Student: The target is the PC4 C-terminal domain-containing protein of the oyster Crassostrea gigas: MIGDKKLSIIEQGSEVFIELEVEDAVHKCVSMDRGKWKYFCDHLEKIKLAVKNYLIRAREGTYALHLGKNLFVTVTHGVPCIDFRKWYLPKDGGFLKPSLNGVALKLDEFEALMETLIDINDDIPYLDSVIPCQYSHQNELNCQHCTQSAPMN

The starting minibinder is: SESEDIDWSGYSGEQAKHYKKIVKELEPIQKKLDEFLKKYPEALEIDEDDSEEEKERKRKLKKQIYAKFIDQNSNGDMASFTRAMVNAALNQ

Predicted complex (target, then binder):
């Protein structure tokens, strides 16, 4: 239990998903495969630095990490949350825009997640052997997770 | 501004504040990309009548131009968004 948020490890056949959701909220859920989750974990030191700089020390700025398929982790000055959310590109162009598909962790909820992270990762089958897509496709402009730069409908 | 086009009714006041700040930080990045691309208009147009050799040359050049923008402007904490914006432009 992390406030009103729940993290679940869901096995469906050979697929494993890490799901973060706000209980009793219809659109406040994000699902990550093991690759996205591992990429998130590999970047935790940068995320923690962003929390320190932008939320605790109140410095101006924004940190963004793309986990794949338009799922971003964001931290910005002035709003004390760590947000997991899909962003979309409108069909007629323009900027990336936030969608309703996401979960925002308060600072104490993020810290609770960090305190349990080792136990969570121990329960994820074969996490150590997973290779995030970003490591296979980095530096290719057309490669995606990579393939999700187009607008979500 | 682009943030004024977003329907905020589904977000709490704090969440909308979060996303508005981020969207405002994206605006100068998009503006820099637009200005950068004005330097290379020929390379961004692939004519259907071009030979396959010329089309491939232009595709390679287009990727090189966008990669140069990434190298010059995809720095620090907003790099993930900069890459996403460039990918959208490349895949138009």
């Amino acid at each position: 239990m992390i406030g009103d948020k729940k993290l679940s490890i869901i096995e469906q056949g050979s697929e494993v998903f890490i799901e973060l959701e706000v209980e009793d909220a219809v659109h406040k859920c994000v699902s990550m495969d093991r690759g996205k989750w591992k990429y998130f974990c590999d970047h935790l030191e940068k995320i923690k630095l962003a929390v320190k700089n932008y939320l605790i020390r109140a410095r101006e700025g924004t940190y963004a990490l793309h986990l794949g398929k338009n799922l971003f982790v964001t931290v910005t000055h002035g709003v004390p949350c760590i947000d997991f959310r899909k962003w979309y590109l409108p069909k007629d162009g323009g900027f990336l825009k936030p969608s309703l598909n996401g979960v925002a962790l308060k600072l104490d909820e993020f810290e609770a997640l960090m305190e349990t992270l080792i136990d969570i990762n121990d329960d994820i089958p074969y996490l150590d052997s997973v290779i995030p897509c970003q490591y296979s496709h980095q530096n290719e402009l057309n490669c995606q997770h990579c393939t999700q730069s187009a607008p979500m409908n | 501004s682009e943030s004024e086009d977003i329907d905020w009714s589904g977000y709490s006041g704090e969440q909308a504040k979060h996303y508005k700040k981020i969207v405002k930080e994206l605006e100068p990045i998009q503006k820099k990309l637009d200005e950068f691309l004005k330097k290379y208009p020929e390379a961004l147009e692939i004519d259907e009548d071009d030979s396959e050799e010329e089309k491939e040359r232009k595709r390679k050049l287009k990727k090189q131009i966008y990669a140069k923008f990434i190298d010059q402007n995809s720095n620090g904490d907003m790099a993930s968004f900069t890459r996403a914006m460039v990918n959208a432009a490349l895949n138009q």

How does it sit?

Tutor: Its first helix lies across target Thr74, Arg85 and Trp87, its third meets target Ala64, Phe72 and Leu96, and its opening loop follows target Phe95 to Leu100. All structures and binding effects here are computed, not measured. Each mutant is built on and compared with the incumbent, the best design so far.

Student: Binder Glu2 touches target Phe95, while Asp77 hydrogen-bonds to target Tyr54 and Ala64. Is p.Glu2Tyr with p.Asp77Ile expected to increase affinity?

Tutor: No; little change is expected, so the start stays. Tyr2 keeps target Phe95, while Ile77 trades both hydrogen bonds for contact with target Thr62. Added hydrophobic surface may offset the loss.

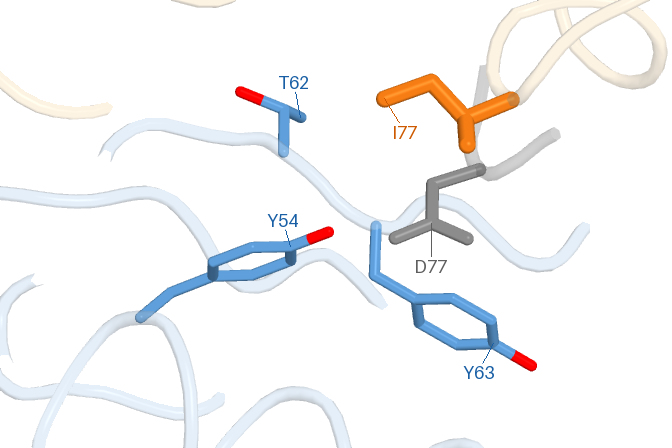
The p.Asp77Ile edit, old side chain gray and new orange, with target Tyr54, Thr62 and Tyr63 in blue. Here and below, any dashes link polar atoms that lie close in one sampled model; the description keeps to bonds found in a majority of the models.

Student: Binder Lys17 rests on target Val79, and Lys63 grazes target Leu141 and Asn142. Should I expect p.Lys17Pro with p.Lys63Gln to boost binding?

Tutor: No, expect no real change, and neither is kept. Gln63 hydrogen-bonds to target Asn142, but Pro17 hardly reaches target Val79, so the effects may cancel.

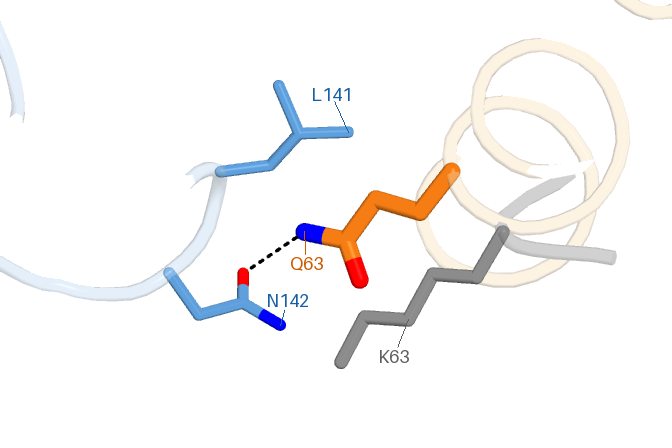
The p.Lys63Gln edit beside target Leu141 and Asn142.

Student: Binder Tyr11 hydrogen-bonds to the target backbone at Pro98 and Ser99, and Phe81 sits among target Ala64, Phe72, Thr74, Trp87 and Leu96. Does p.Tyr11Phe with p.Phe81Met make a stronger or weaker binder?

Tutor: A far stronger one is predicted, and it becomes the incumbent. Phe11 lies against target Pro98, Ser99 and Leu100, Met81 keeps its neighbors except Thr74, and binder Arg83 gains a salt bridge to target Glu140. Flexible methionine may fit better than a rigid ring, though either edit could be responsible.

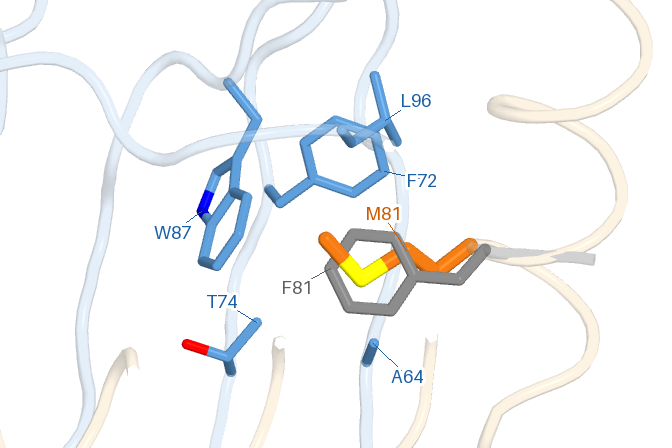
The p.Phe81Met edit among target Ala64, Phe72, Thr74, Trp87 and Leu96.

Student: Binder Glu14 touches target Val79, and Ala67 skims target Leu141. Is binding preserved with p.Glu14Asp and p.Ala67Gly?

Tutor: No, predicted binding is reduced. The shorter Asp14 scarcely reaches target Val79, Gly67 has no steady contact, and binder Met81 and Met85 lose target Leu96. Glycine may loosen the second helix.

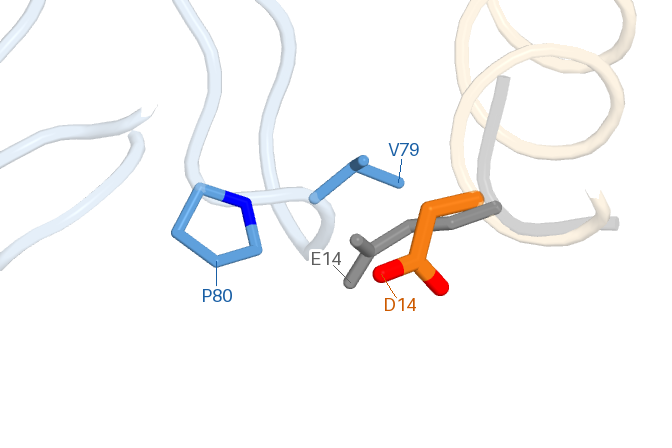
The p.Glu14Asp edit beside target Val79 and Pro80.

Student: Binder Phe11 covers target Pro98 to Leu100, and Glu27 touches target Phe95. Would p.Phe11Leu with p.Glu27Arg hurt the grip?

Tutor: Yes, it is expected to weaken. Arg27 keeps target Phe95, but Leu11 holds only target Leu100. Leucine probably cannot span that loop as a ring does.

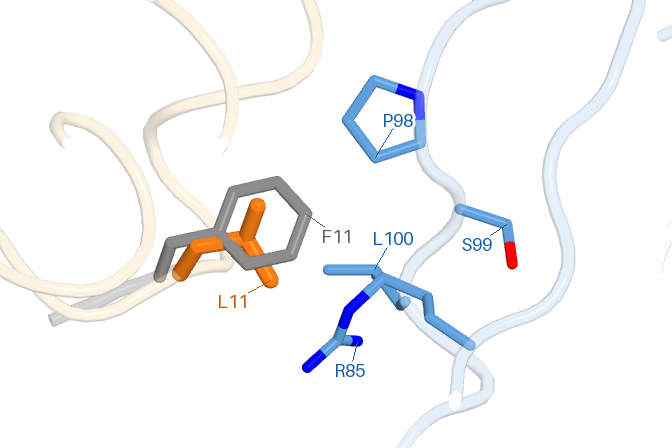
The p.Phe11Leu edit beside target Arg85, Pro98, Ser99 and Leu100.

Student: Binder Val23 meets target Trp87 and Phe95, and Lys63 still grazes target Leu141 and Asn142. With p.Val23Met and p.Lys63Leu, would binding get stronger?

Tutor: Yes, modelled binding strengthens, and both edits carry forward. Met23 additionally reaches target Lys97 and Pro98, while Leu63 settles against target Leu141 and Asn142. Both plausibly improve nonpolar packing.

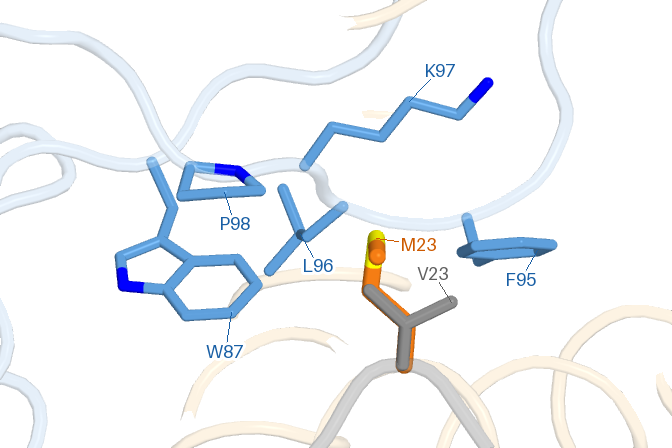
The p.Val23Met edit among target Trp87, Phe95, Lys97 and Pro98.

Student: Binder Ile70 touches target Leu141, and Met78 touches target Thr62. Is p.Ile70Met with p.Met78Lys expected to increase affinity?

Tutor: No; a large decrease is expected. Lys78 keeps target Thr62, but Met70 leaves target Leu141, and binder Ala84 loses target His66 and Phe72. Losing isoleucine's shape or adding a charge may unseat the third helix.

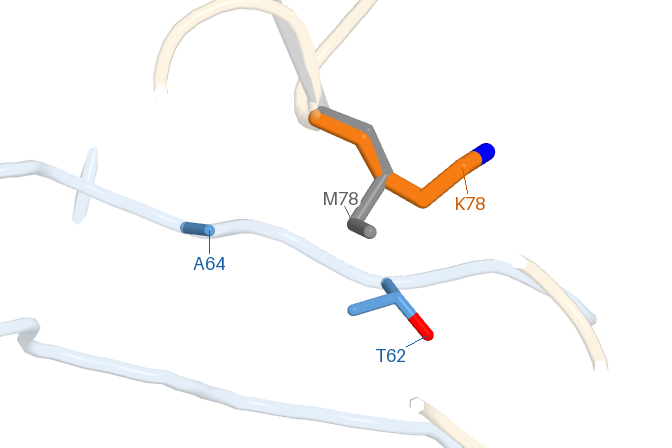
The p.Met78Lys edit beside target Thr62 and Ala64.

Student: Binder Gly10 brushes target Lys28 and Leu100, Phe11 touches target Ser99 and Leu100, Ile22 meets target Thr62, Thr74 and Trp87, and Met78 shares that Thr62. Should I expect p.Gly10Arg, p.Phe11Lys, p.Ile22Glu and p.Met78Leu together to boost binding?

Tutor: No, expect a steep decline. The binder cannot be placed reliably, so its new contacts are unknown. Charges replacing hydrophobic residues at 11 and 22 are plausible culprits, since burying charge is costly.

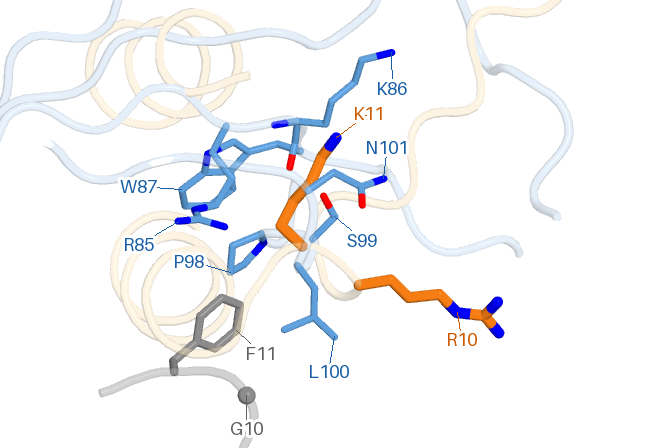
The p.Phe11Lys and p.Gly10Arg edits, overlaid on the incumbent's pose, near target Arg85, Trp87, Pro98 and Leu100.

Student: Binder Glu27 touches target Phe95, while Gln92 touches target Leu89 and hydrogen-bonds to target Pro90's backbone. Is the mutant with p.Glu27Leu and p.Gln92Met stronger or weaker?

Tutor: Far weaker, by prediction. Leu27 keeps target Phe95, and Met92 touches target Leu89 and Gly93 without the hydrogen bond. That loss may matter, as may binder Leu26 and Met81 leaving target Leu96.

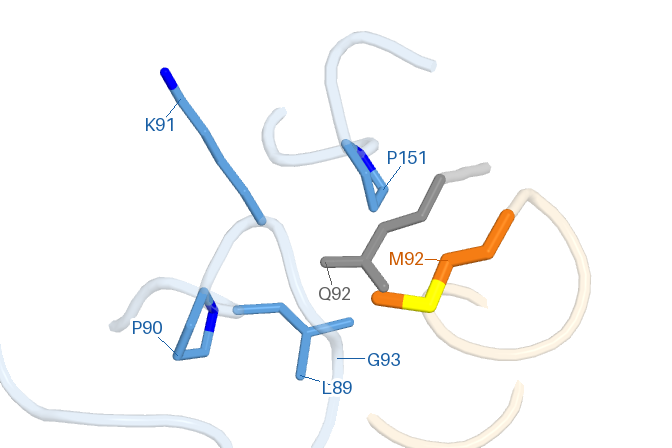
The p.Gln92Met edit beside target Leu89, Pro90 and Gly93.

Student: Binder Ile6 lies on target Lys97 and Pro98, and Ile70 on target Leu141. Is binding preserved with p.Ile6Val and p.Ile70His?

Tutor: No, computed binding is greatly reduced. Both new residues keep those partners, so their own contacts don't explain it. Binder Ala84 again loses target His66 and Phe72, hinting that Ile70 helps position the third helix.

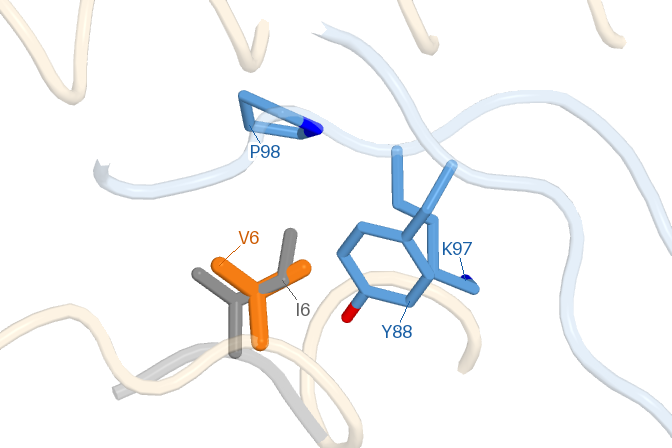
The p.Ile6Val edit beside target Tyr88, Lys97 and Pro98.

Student: Binder Glu4 sits near target Asp92, and Tyr19 hydrogen-bonds to target Asp83 and Arg85. Binder Gln30 touches target Gly94 and Phe95, and Ala88 touches target Leu89. Would p.Glu4Met, p.Tyr19His, p.Gln30His and p.Ala88Leu together hurt the grip?

Tutor: No, they are predicted to improve it, giving a new incumbent. Met4 removes a like-charge pairing, His19 keeps the bond to target Arg85 but loses target Asp83, His30 bonds to target Gly94's backbone, and Leu88 adds target Asn70. Less repulsion and fuller packing may help, but no single edit can take the credit.

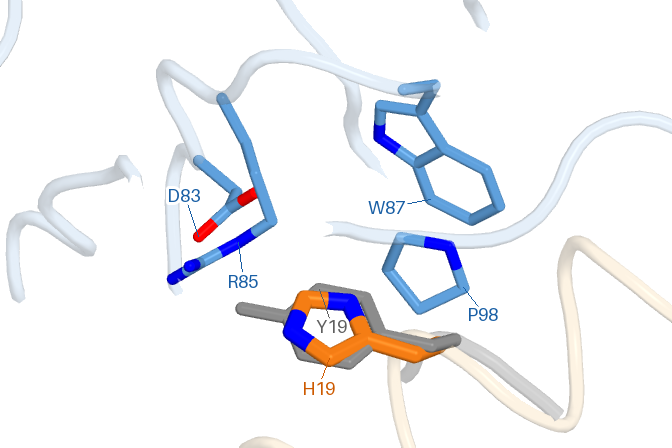
The p.Tyr19His edit among target Asp83, Arg85, Trp87 and Pro98.

Student: Binder His19 bonds to target Arg85, and Met85 rests on target Phe95 and Leu96. With p.His19Leu and p.Met85His, would binding get stronger?

Tutor: No, it is expected to weaken instead. Leu19 adds target Trp87 but cannot make the hydrogen bond, while His85 puts a polar ring against the same greasy pair. Either could be costly.

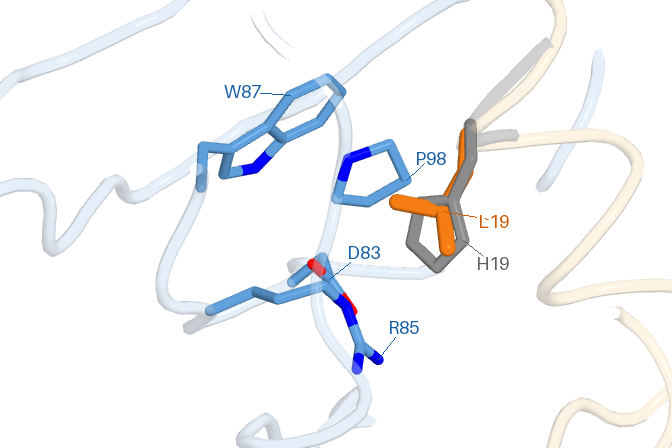
The p.His19Leu edit among target Asp83, Arg85, Trp87 and Pro98.

Student: Binder His18 hydrogen-bonds to target Thr74, and Met85 still covers target Phe95 and Leu96. Is p.His18Phe with p.Met85Ile expected to increase affinity?

Tutor: No; a decrease is expected. Phe18 fills the same pocket without the bond, and Ile85 only brushes target Leu96. The missing polar anchor or isoleucine's shorter reach may be responsible.

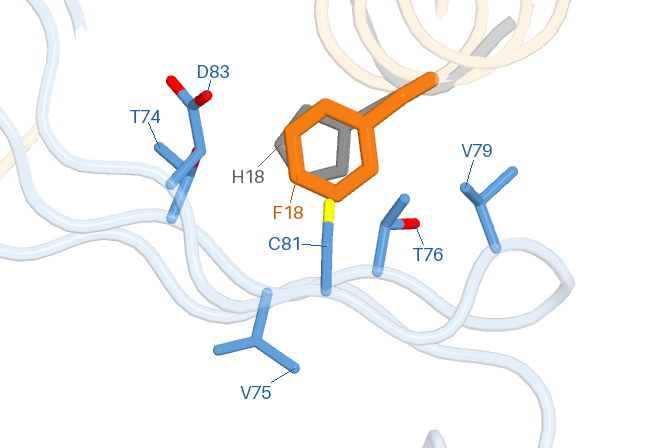
The p.His18Phe edit among target Thr74, Thr76, Val79 and Asp83.

Student: Binder Asp77 bonds to target Tyr54 and Ala64, and Ala84 touches target His66 and Phe72. Should I expect p.Asp77Glu with p.Ala84Val to boost binding?

Tutor: No, expect a decline. Both keep their partners, so the contacts offer little explanation. Extra bulk may nudge the third helix, where binder Ser80 loses target Leu65.

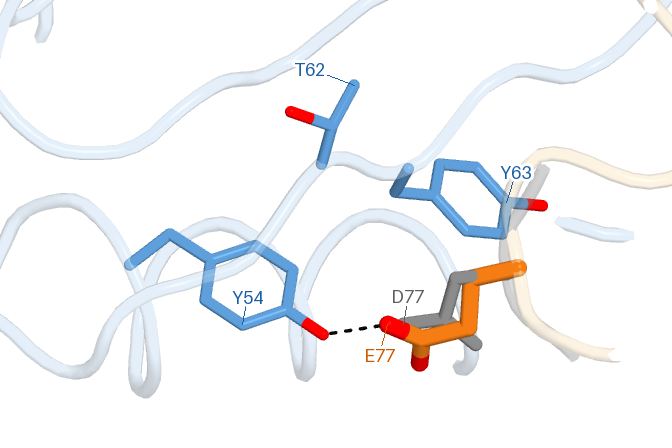
The p.Asp77Glu edit beside target Tyr54, Thr62 and Tyr63.

Student: Binder Glu14 skims target Val79 and Pro80, and Met81 nestles among target Ala64, Phe72, Trp87 and Leu96. Does p.Glu14Gly with p.Met81Phe make a stronger or weaker binder?

Tutor: A far weaker one is predicted. Gly14 still skims target Val79 and Phe81 regains target Thr74, but binder Met23 loses target Phe95 and Lys97. The ring may crowd the interface, consistent with the earlier gain when methionine arrived, though glycine could also destabilize the first helix.

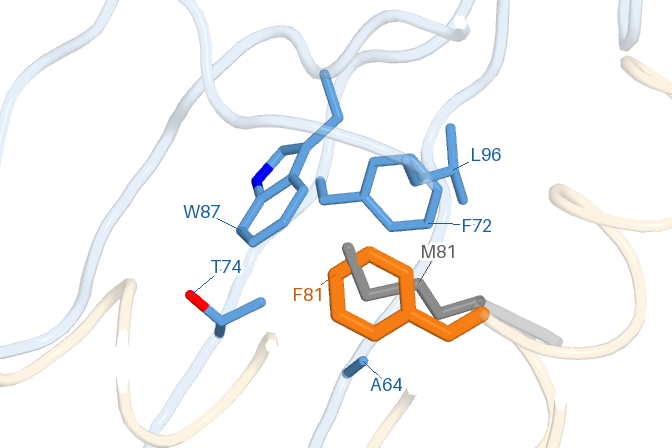
The p.Met81Phe edit among target Ala64, Phe72, Thr74, Trp87 and Leu96.

Student: Which design is best overall?

Tutor: The incumbent, carrying p.Glu4Met, p.Tyr11Phe, p.Tyr19His, p.Val23Met, p.Gln30His, p.Lys63Leu, p.Phe81Met and p.Ala88Leu. It has a confidently modelled interface and is predicted to bind far better than the start: SESMDIDWSGFSGEQAKHHKKIMKELEPIHKKLDEFLKKYPEALEIDEDDSEEEKERKRKLKLQIYAKFIDQNSNGDMASMTRAMVNLALNQ

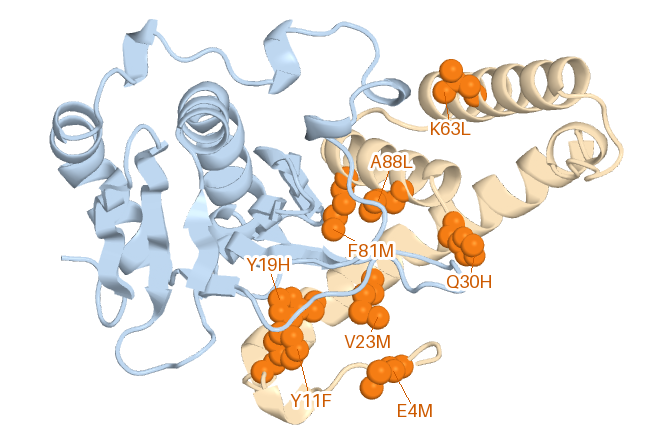
The final complex, target pale blue and binder pale orange, with side chains that differ from the start as orange spheres.

Student: So what does this target want from a binder?

Tutor: Edits always came in groups, so individual preferences are inferred. The predictions favor long, flexible hydrophobic side chains around target Trp87, Phe95 and Leu96, supplied by binder Met23, Met81 and Met85. They favor binder Phe11 along target Pro98 to Leu100, binder Leu63 and Ile70 against target Leu141, and binder Leu88 against target Leu89. Polar groups suit spots with a partner: binder His18, His19, His30 and Gln92 bond to target Thr74, Arg85, Gly94 and Pro90, respectively. Binder position 84 seems best kept small. The predictions argue against charges at binder 11 and 22, phenylalanine at 81, replacing Ile70 or Met85, and introducing glycine into the helices.